The surface this antibody covers is part helix and part loop: arginines offer positive charge, a few acidic residues offer negative charge, and leucine, tyrosine and cysteine side chains offer something to pack against. It belongs to a DUF4224 domain-containing protein from Burkholderiales, and the chain used here may be only one domain of it. The binder is an antibody Fv, with a heavy chain (HC) and a light chain (LC). Every structure and every binding outcome below is computed by a model rather than measured, so experiments could disagree.

Target sequence: MATSLTLSKEELRDLTGYEQPSKQLAELHRRGFHRAYIGRHGLVLERAHYEAVCQGATEKAKPKVRPIIRTPAHA

Starting design: VH: QVQLQETGGGLVQPGGSMKISCVTSGFTFDDYRMSWVRQSPGKGLEWVAEILSSKLGLTTYYAPSVKGRFTVSRDDSQNMVYLQMNNLRAEDTGIYYCAQPKQYGFIFAYWGQGTTVTVSS VL: DIVLTQTPLTLPVSPGQRATISCRASQSLTVIRISFLNWYQQKPGQPPKLLVHAASNLQSGVPARFSGSGSGTDFTLTIHPVEPEDFATYYCQQSRRDPVTFGGGTKLEIK

Here is the predicted structure of the unmutated complex.
């Protein structure tokens, strides 16, 4: 089954308990998801980063290719 | 090697105040959030307070049972975490641990030996 | 607050046997296949020591006779075979929601 590279709005709500991107971001940073950020269309958290952090990997979050979110679709 | 050592506990009257401290070594203290966890026979293990790193704005969080009475703070130049406890109650009695979470999650990887706070008339 | 209920409260076992300790959460601790449940061991006069995180991930330096399993609301810590140094109290702890909470403990005793 194909999964998106980033968590959905529903997954982010379930994970953080918040709807607002700024509160989601603060909670994710507090929990150690340091690669989370607010993009054009809301909060961005890479699925691979989520999995790596939650598994307690001995390595810090590995470099990931971040999706380039184009702005023209929602400006 | 990570070391955490709490000091400052003792006997205090209800309504009194006390400040406990935690000295740390063996890790880059500035990069880590720090937590206080207490343990009592009546309530077991109970998270008390947390202070984030300076990079995350030194934001503080408190358990509902202590919010408004306790203040957590840190001094990164001395690798110290503090807990100022005001208006103490009998139910605050316990062993207070300074705990270092892993850099991610609420996984308490390292704990100090604890300092005992006894609130009794 | 998420309540964690541990059973049994006291577990008598003999060295060499299997010990199974249960932790039940008042709501699911699993988000996107990750279970936010940790296990600690505590011996008298000592602070808790982390054994397992994310339900099944053994902390470095913890013997392989310890294992964690479960998902959703039901989790177990298994010790097999039990060694004399394993007699202690064991706590589960959830990290899904603030405030983080602990179970009431299970005391593993020599039979």
């Amino acid at each position: 089954m194909a999964t998106s590279l980033t968590l959905s709005k529903e997954e982010l709500r379930d994970l953080t308990g918040y709807e607002q991107p700024s509160k989601q971001l603060a909670e994710l940073h507090r929990r150690g998801f340091h690669r989370a950020y607010i993009g054009r269309h809301g909060l961005v958290l890479e699925r691979a980063h989520y999995e790596a952090v939650c598994q307690g990997a001995t390595e810090k979050a590995k470099p990931k290719v971040r999706p380039i979110i184009r702005t023209p679709a929602h400006a | 090697q990570v070391q955490l050592q709490e000091t400052g506990g003792g006997l205090v009257q209800p309504g009194g105040s006390m400040k406990i401290s935690c000295v740390t070594s063996g890790f880059t203290f500035d990069d880590y959030r720090m937590s206080w966890v207490r343990q009592s026979p009546g309530k077991g293990l109970e998270w008390v307070a947390e202070i984030l790193s300076s990079k995350l704005g030194l934001t503080t969080y408190y358990a509902p049972s202590v919010k408004g009475r306790f203040t957590v703070s840190r001094d990164d130049s001395q690798n110290m975490v503090y807990l100022q406890m005001n208006n103490l109650r009998a139910e605050d009695t316990g062993i207070y641990y300074c705990a270092q979470p892993k850099q991610y999650g609420f996984i308490f990887a390292y704990w100090g030996q604890g300092t005992t706070v006894t609130v009794s008339s | 607050d998420i309540v964690l209920t541990q059973t049994p409260l006291t577990l008598p076992v003999s060295p060499g046997q299997r010990a199974t300790i249960s932790c039940r959460a008042s709501q699911s601790l699993t988000v996107i296949r990750i279970s936010f449940l940790n296990w600690y061991q505590q011996k008298p006069g000592q602070p808790p020591k982390l054994l397992v995180h994310a339900a099944s991930n053994l902390q470095s330096g913890v013997p392989a006779r310890f294992s964690g399993s479960g998902s959703g609301t039901d989790f177990t810590l298994t010790i097999h075979p039990v060694e004399p140094e394993d007699f202690a109290t064991y706590y589960c702890q959830q990290s899904r929601r603030d405030p983080v909470t602990f179970g009431g403990g299970t005391k593993l005793e020599i039979k």

Residues are numbered sequentially along each chain shown, not by an antibody numbering scheme.

In the starting design, the heavy chain gathers around target R30 and R31. HC E50 forms a salt bridge with R30, HC L52, Y61 and F106 pack against the same residue, and HC Y104 reaches G32, V53 and G56. The light chain covers the neighboring helices: CDR-L1 residues V31, I32, I34 and F36 meet target L15, Y50 and C54 among others, while CDR-L3 residues R96 and R97 reach D14 and D98 pairs with R30.

Each design below applies its changes to the parent, meaning the best design so far, and the starting design is the first parent. Where changes arrive together, they share the credit or the blame.

HC G105K + LC F36Y is worth a look, because it is predicted to impair binding to the target. The parent stays as it is. HC G105, in CDR-H3, shares a backbone-to-backbone hydrogen bond with target R31. K105 loses that bond, and its side chain instead hydrogen-bonds to the backbone of C54. LC F36, in CDR-L1, packs against target L15, Y50 and C54; Y36 gains a hydrogen bond to Y50 but packs only against C54. Glycine has no side chain, so the added bulk at 105 may be part of the problem.

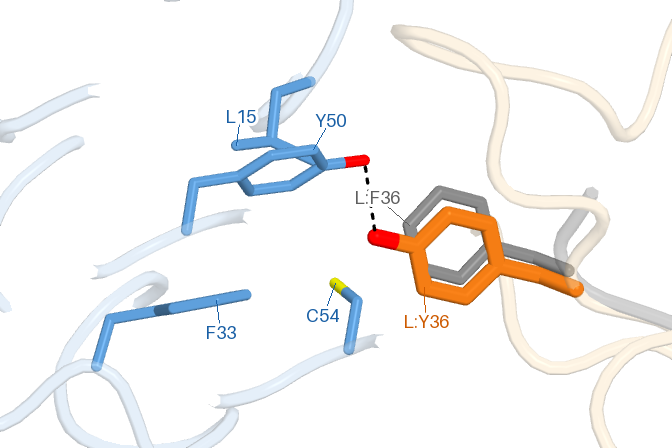
Close-up of LC F36Y with target L15, F33, Y50 and C54; the old side chain is gray, the new one orange and the target blue. Each close-up shows one of several predicted models, with close polar atoms joined by dashes; the description keeps to bonds found in a majority of the models.

Next, consider HC G105F + LC I32W + LC F36L. Predicted call: it reduces binding, so none of the three is kept. HC F105 still makes the backbone hydrogen bond with R31. In CDR-L1, LC I32 packs against target L7, E11 and Y50, whereas W32 leaves L7 and E11 for T3, R47 and E51. LC L36 holds on to C54 but loses L15 and Y50. Tryptophan is much larger than isoleucine, and position 32 may lack room for it, though the design can't separate that from the other two changes.

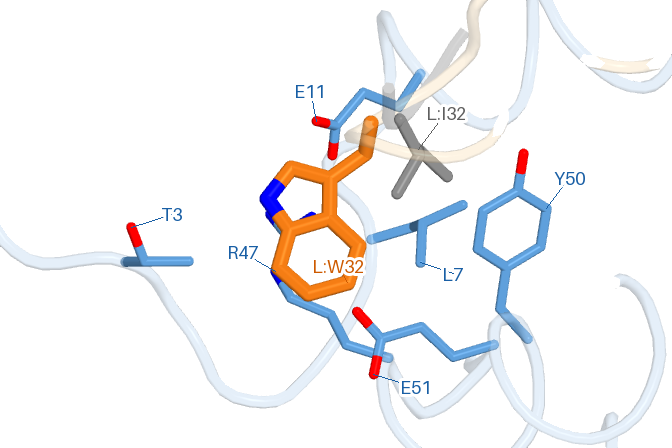
Close-up of LC I32W with target T3, L7, E11, R47, Y50 and E51.

Relative to the parent, HC Q103K + LC I32A makes the binder a better binder of the target, by the model's prediction. Both changes are carried forward. HC Q103, in CDR-H3, has only glancing contact with G32, H34 and K60, while K103 packs against target E59. LC A32 gives up L7 but still packs against E11 and Y50. A small side chain appears to suit position 32, an inference that also fits the tryptophan result, but the lysine may contribute as well.

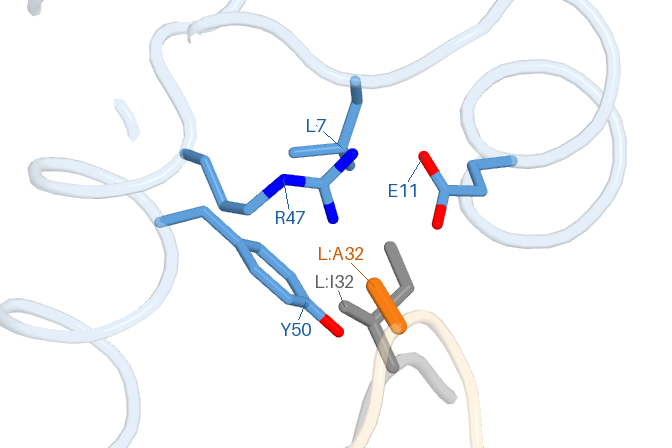
Close-up of LC I32A with target L7, E11, R47 and Y50.

HC E50I + HC K103R is worth a look, because it is predicted to impair binding to the target severely. The parent keeps E50 and K103. HC E50, in CDR-H2, forms a salt bridge with target R30, and I50 makes no steady contact at all. At 103, arginine adds a salt bridge with E59 and a hydrogen bond from its own backbone to the same residue. Those gains don't rescue the design. The likeliest reason is that isoleucine has no charge to offer R30.

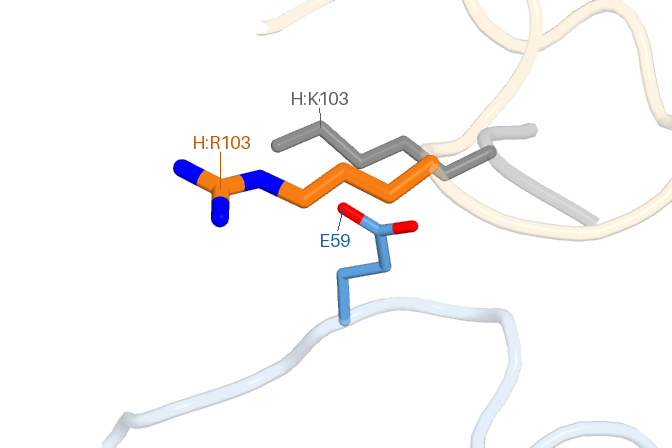
Close-up of HC K103R with target E59.

Next, consider HC L56Q + LC V31R. Predicted call: it reduces binding by a large margin, and the parent is unchanged. HC L56, in CDR-H2, packs against target H29; Q56 replaces that packing with a side-chain hydrogen bond to the H29 backbone. LC V31 packs against D14 and L15, and its backbone hydrogen-bonds to Y50. R31 keeps all of this and adds a hydrogen bond to the backbone of D14, yet the binder shifts on the target and LC R96 loses its salt bridge with D14. Arginine is longer than valine and charged, which may be what disturbs the fit.

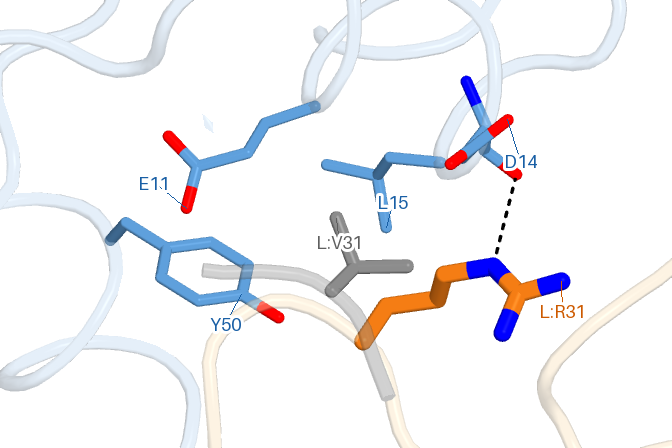
Close-up of LC V31R with target E11, D14, L15 and Y50.

Relative to the parent, HC K55Q + LC R96Y makes the binder an equivalent binder of the target, as modelled. Neither change is adopted. HC K55, in CDR-H2, has no steady contact with the target, and neither does Q55. LC R96, in CDR-L3, forms a salt bridge with target D14, hydrogen-bonds to the D14 backbone through its side chain, and uses its own backbone to hydrogen-bond to R31. Y96 loses only the salt bridge and gains packing against D14. That packing may offset the lost charge pair.

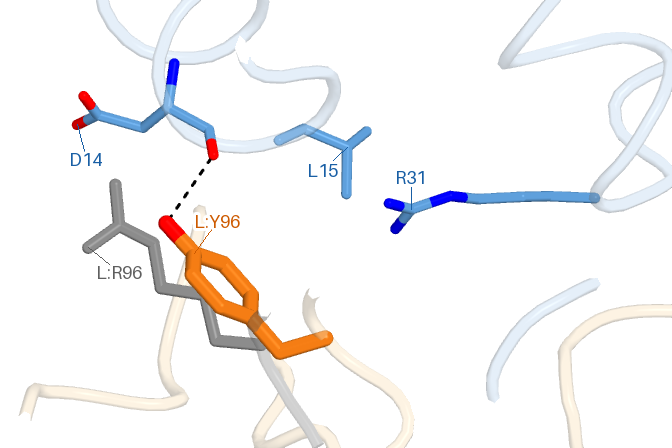
Close-up of LC R96Y with target D14, L15 and R31.

HC G105V + LC F36Y is worth a look, because it is predicted to impair binding to the target. The parent carries on without it. HC V105 loses the backbone hydrogen bond with target R31 and packs against C54 instead. LC Y36 keeps all the packing of F36, against L15, Y50 and C54, and adds a hydrogen bond to Y50. Since the light chain seems to lose little here, bulk at position 105 is again a reasonable suspect, though not a proven one.

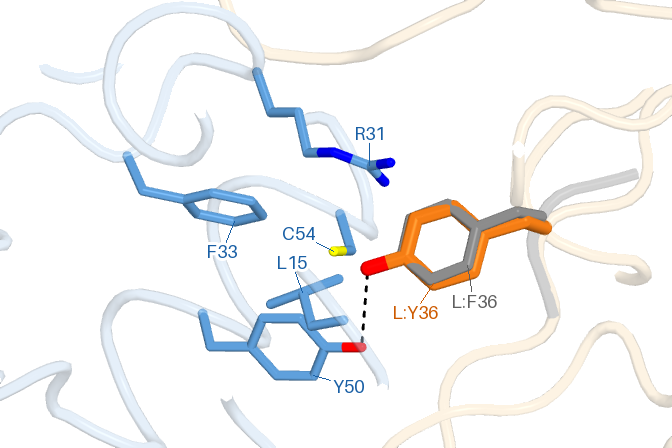
Close-up of LC F36Y with target L15, R31, F33, Y50 and C54.

Next, consider HC R33K + LC N57R. Predicted call: it does nothing to binding, and the parent remains. HC R33, in CDR-H1, hydrogen-bonds through its side chain to the backbone of target R30, and K33 does the same, although its positive charge sits close to that of R30. LC N57, in CDR-L2, hydrogen-bonds to the backbone of Q55, while R57 packs against Q55 instead. Lysine and arginine carry the same charge, which probably helps make the heavy-chain swap a mild one.

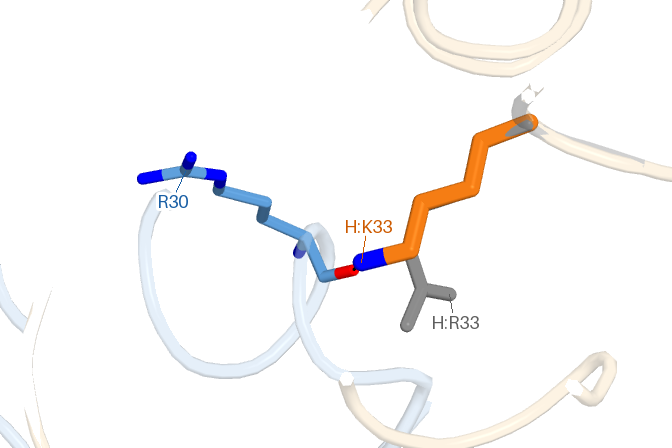
Close-up of HC R33K with target R30.

Relative to the parent, LC N57F + LC D98Y makes the binder a poorer binder of the target, on the model's prediction. Both residues revert. F57 trades the hydrogen bond to the Q55 backbone for packing against Q55. In CDR-L3, D98 forms a salt bridge with target R30, and Y98 only grazes that residue. Tyrosine has no negative charge to set against an arginine, so the change at 98 is the more likely cause, but the pair isn't separated.

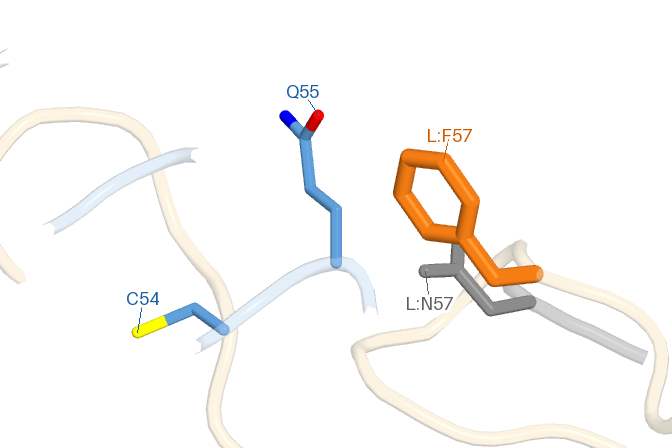
Close-up of LC N57F with target C54 and Q55.

LC I34V + LC F36Y is worth a look, because it is predicted to impair binding to the target. The parent keeps I34 and F36. Both positions lie in CDR-L1. V34 packs against target Y50 and C54 just as I34 does, and Y36 keeps the packing of F36 while adding a hydrogen bond to Y50. On paper nothing is lost, so the contacts don't explain the result.

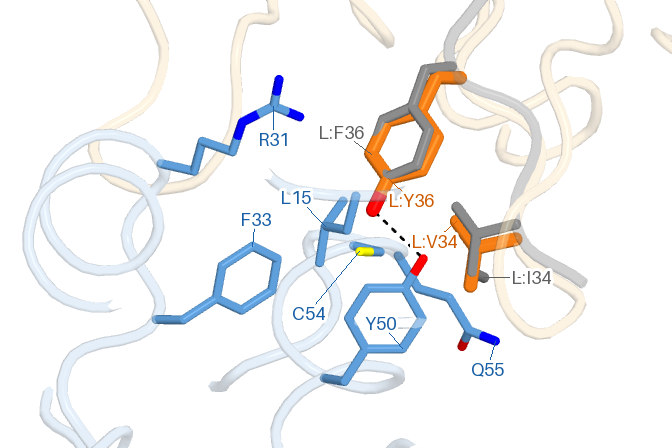
Close-up of LC I34V and LC F36Y with target L15, R31, F33, Y50, C54 and Q55.

Next, consider LC R33F + LC F36W. Predicted call: it reduces binding by a large margin, and the parent is retained. LC R33, in CDR-L1, has no steady contact with the target, and F33 does little more than brush T3. LC W36 keeps the packing against target L15, Y50 and C54, and adds target F33 and a hydrogen bond to Y50. Elsewhere, LC A32 loses E11 and LC N57 loses its hydrogen bond to Q55. Tryptophan is larger than phenylalanine and may push its neighbors out of place.

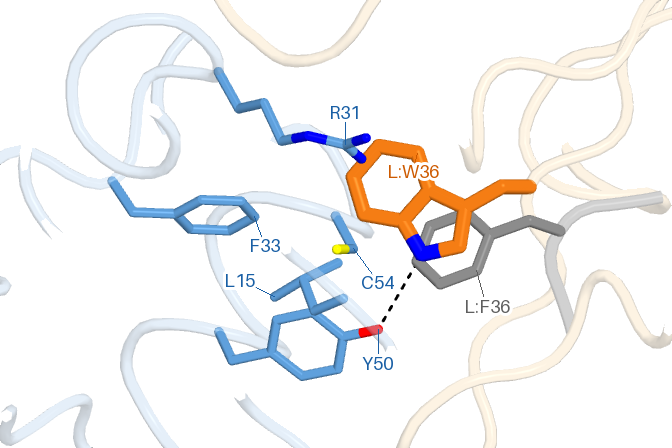
Close-up of LC F36W with target L15, R31, F33, Y50 and C54.

Relative to the parent, HC K55D + LC F36I makes the binder a poorer binder of the target, according to the model. The parent stands. HC D55, like K55, makes no steady contact. LC I36 loses the firm packing of F36 and has only slight contact with target L15, R31 and Y50. Isoleucine lacks an aromatic ring, which may be why it covers this spot less well.

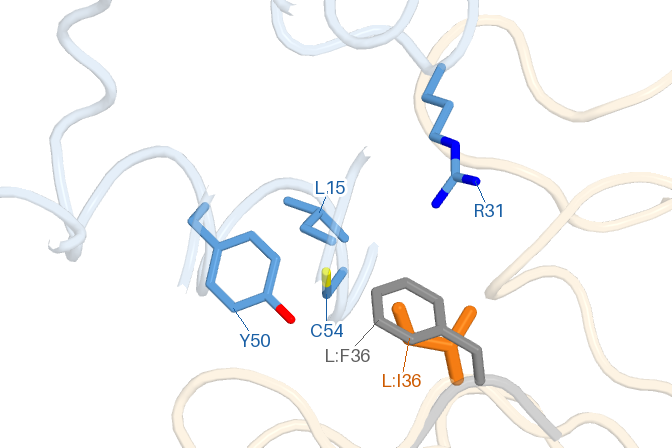
Close-up of LC F36I with target L15, R31, Y50 and C54.

HC E50I + LC N57E + LC R96Q is worth a look, because it is predicted to impair binding to the target severely. None of the three enters the parent. HC I50 again makes no steady contact where E50 pairs with target R30. LC E57 packs against Q55 in place of the hydrogen bond. LC Q96 loses the salt bridge with D14, but its side chain hydrogen-bonds to the D14 backbone and to R31. The missing negative charge at HC 50 is the likeliest cause, although the other two changes may add to it.

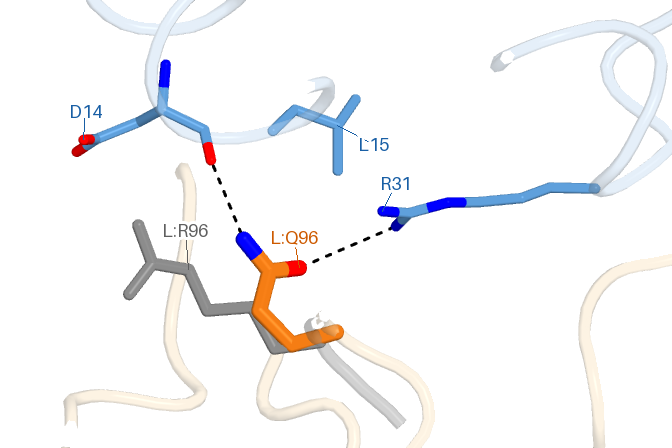
Close-up of LC R96Q with target D14, L15 and R31.

Next, consider HC E50K + HC Y104R. Predicted call: it reduces binding by a large margin, and the parent is unaltered. HC K50 makes no steady contact with the target. HC Y104, in CDR-H3, packs against target V53 and C54 in this parent, and R104 keeps only V53. The binder shifts, and HC L56, G105 and F106 lose their contacts with H29, R31 and R30. Both changes add positive charge near a surface rich in arginine, so repulsion is a plausible reason.

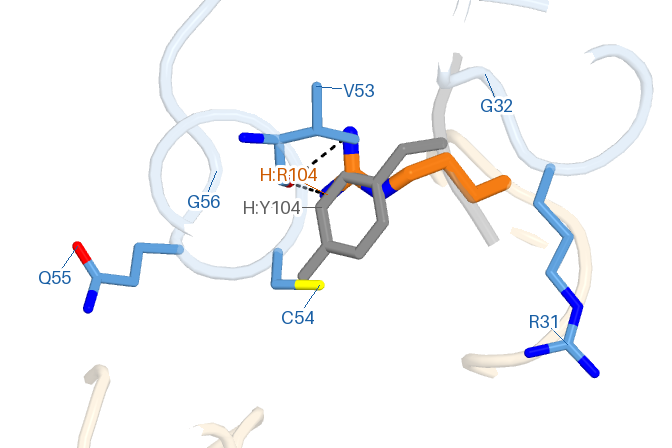
Close-up of HC Y104R with target R31, G32, V53, C54, Q55 and G56.

Relative to the parent, HC E50K + LC F36V + LC N57S makes the binder a far poorer binder of the target, as predicted. The parent goes on unchanged. HC K50 this time hydrogen-bonds to the backbone of target R30, but the salt bridge is gone. LC V36 packs only against C54, and LC S57 has no steady contact. The binder shifts again, and HC L52 and G105 lose R30 and R31. Placing lysine's positive charge against R30 probably matters most, though the three changes can't be untangled.

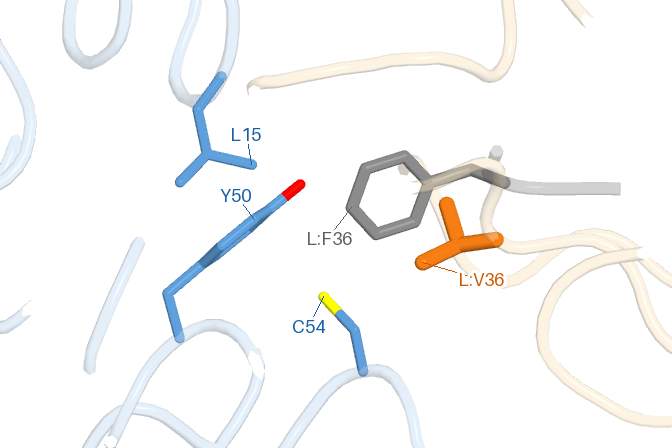
Close-up of LC F36V with target L15, Y50 and C54.

HC K55A + LC R96L is worth a look, because it is predicted to improve binding to the target. Both changes join the parent. HC A55, like K55, has no steady contact. LC L96 gives up the salt bridge and the side-chain hydrogen bond to D14, packs against target L15, and keeps its backbone hydrogen bond to R31. LC N57 loses its hydrogen bond to Q55, while LC V31 gains E11 and LC R97 gains G17. Leucine against leucine is a good nonpolar match, which may outweigh the lost polar contacts.

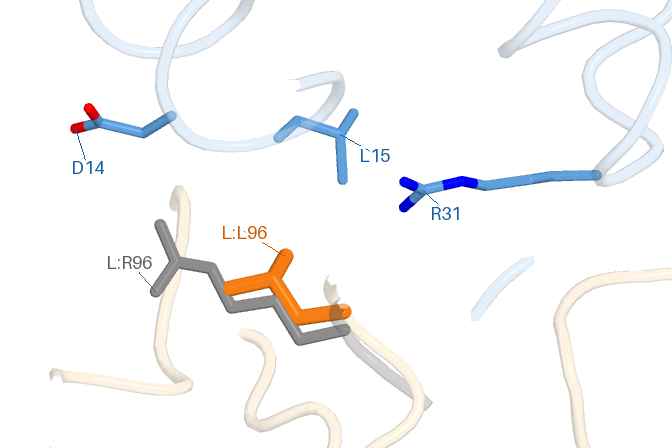
Close-up of LC R96L with target D14, L15 and R31.

Next, consider HC G105Y + LC V31M. Predicted call: it reduces binding, and the parent holds. HC Y105 loses the backbone hydrogen bond and has only faint contact with target R31 and V53. LC M31 still packs against D14 and L15 and still hydrogen-bonds to Y50 through its backbone, but it loses E11. The binder shifts, and LC L96 comes away from L15. Both new side chains are larger than the old ones, so crowding may be involved.

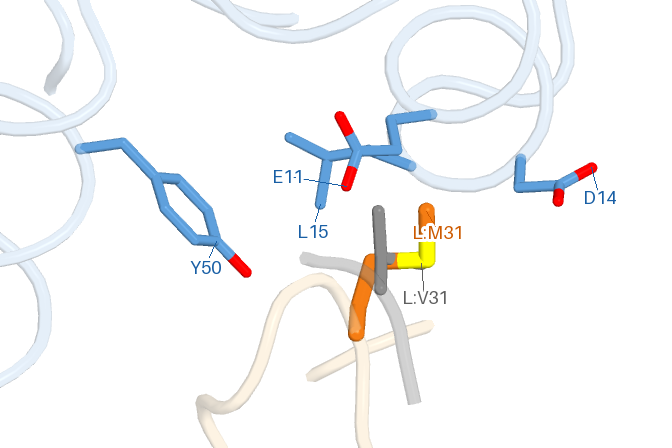
Close-up of LC V31M with target E11, D14, L15 and Y50.

Relative to the parent, HC R33K + HC K102A + LC F36H makes the binder a better binder of the target, in the model's estimate. All three changes are kept. HC K33 still hydrogen-bonds to the backbone of target R30. HC K102, in CDR-H3, has no steady contact, whereas A102 packs against A57. LC H36 gives up L15 and C54, but packs against Y50 and hydrogen-bonds to it. Nearby, HC Y104 gains packing and a hydrogen bond to R31. Tyrosine at LC 36 also bonds to Y50 in designs that fare worse, so that bond alone doesn't explain the gain.

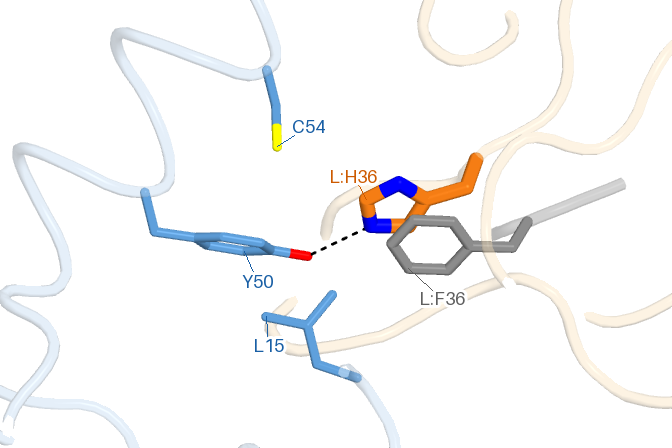
Close-up of LC F36H with target L15, Y50 and C54.

The trials end there, and this last parent is the best design overall. It carries HC R33K, K55A, K102A and Q103K with LC I32A, F36H and R96L, and it is predicted to bind far better than the starting design.

Final design: VH: QVQLQETGGGLVQPGGSMKISCVTSGFTFDDYKMSWVRQSPGKGLEWVAEILSSALGLTTYYAPSVKGRFTVSRDDSQNMVYLQMNNLRAEDTGIYYCAQPAKYGFIFAYWGQGTTVTVSS VL: DIVLTQTPLTLPVSPGQRATISCRASQSLTVARISHLNWYQQKPGQPPKLLVHAASNLQSGVPARFSGSGSGTDFTLTIHPVEPEDFATYYCQQSLRDPVTFGGGTKLEIK

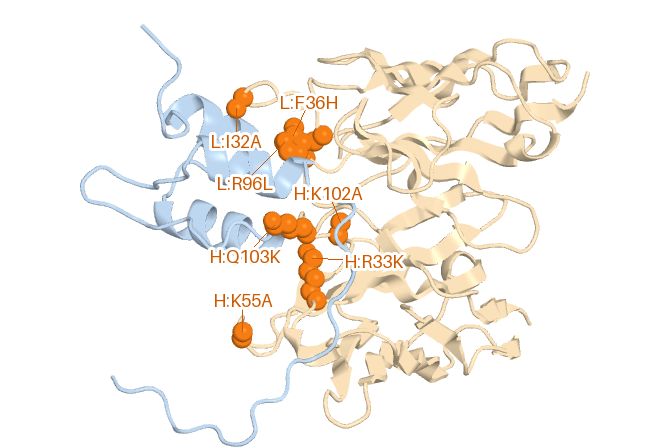
The whole final complex, with the target pale blue, the binder pale orange and the side chains that differ from the start shown as orange spheres.

What does this target want from a binder? Above all, the predictions favor negative charge facing target R30. HC E50 supplies it, and all four designs that replace it with isoleucine or lysine fare far worse, always alongside other changes. LC D98 pairs with the same arginine, and its one replacement also does worse in company. Extra positive charge here looks risky, although lysine serves at HC 33, where it can bond to the R30 backbone.

Beside R31, the predictions favor glycine at HC 105: lysine, phenylalanine, valine and tyrosine all appear in poorer designs. HC Y104 is best left aromatic, and HC L56 nonpolar, though each rests on a single combined trial.

Around target L15 and Y50, the light chain does best with modest side chains. Alanine at LC 32 appears in a better design and tryptophan in a poorer one, while valine at LC 31 outlasts arginine and methionine. LC 96 tolerates the loss of its charge pair with D14, and leucine there, against L15, belongs to an improved design. LC 36 is the hardest to read: tyrosine, tryptophan, leucine, isoleucine and valine all sit in poorer designs, and histidine in a better one, so it is best changed alone and with care.

HC 55 never makes steady contact, and LC 57 can lose its hydrogen bond in a design that improves, so neither appears to carry the interface. The predictions favor protecting the charge pairs with R30 first, then fitting small or nonpolar side chains around L15 and Y50, and avoiding bulk at HC 105 and LC 32.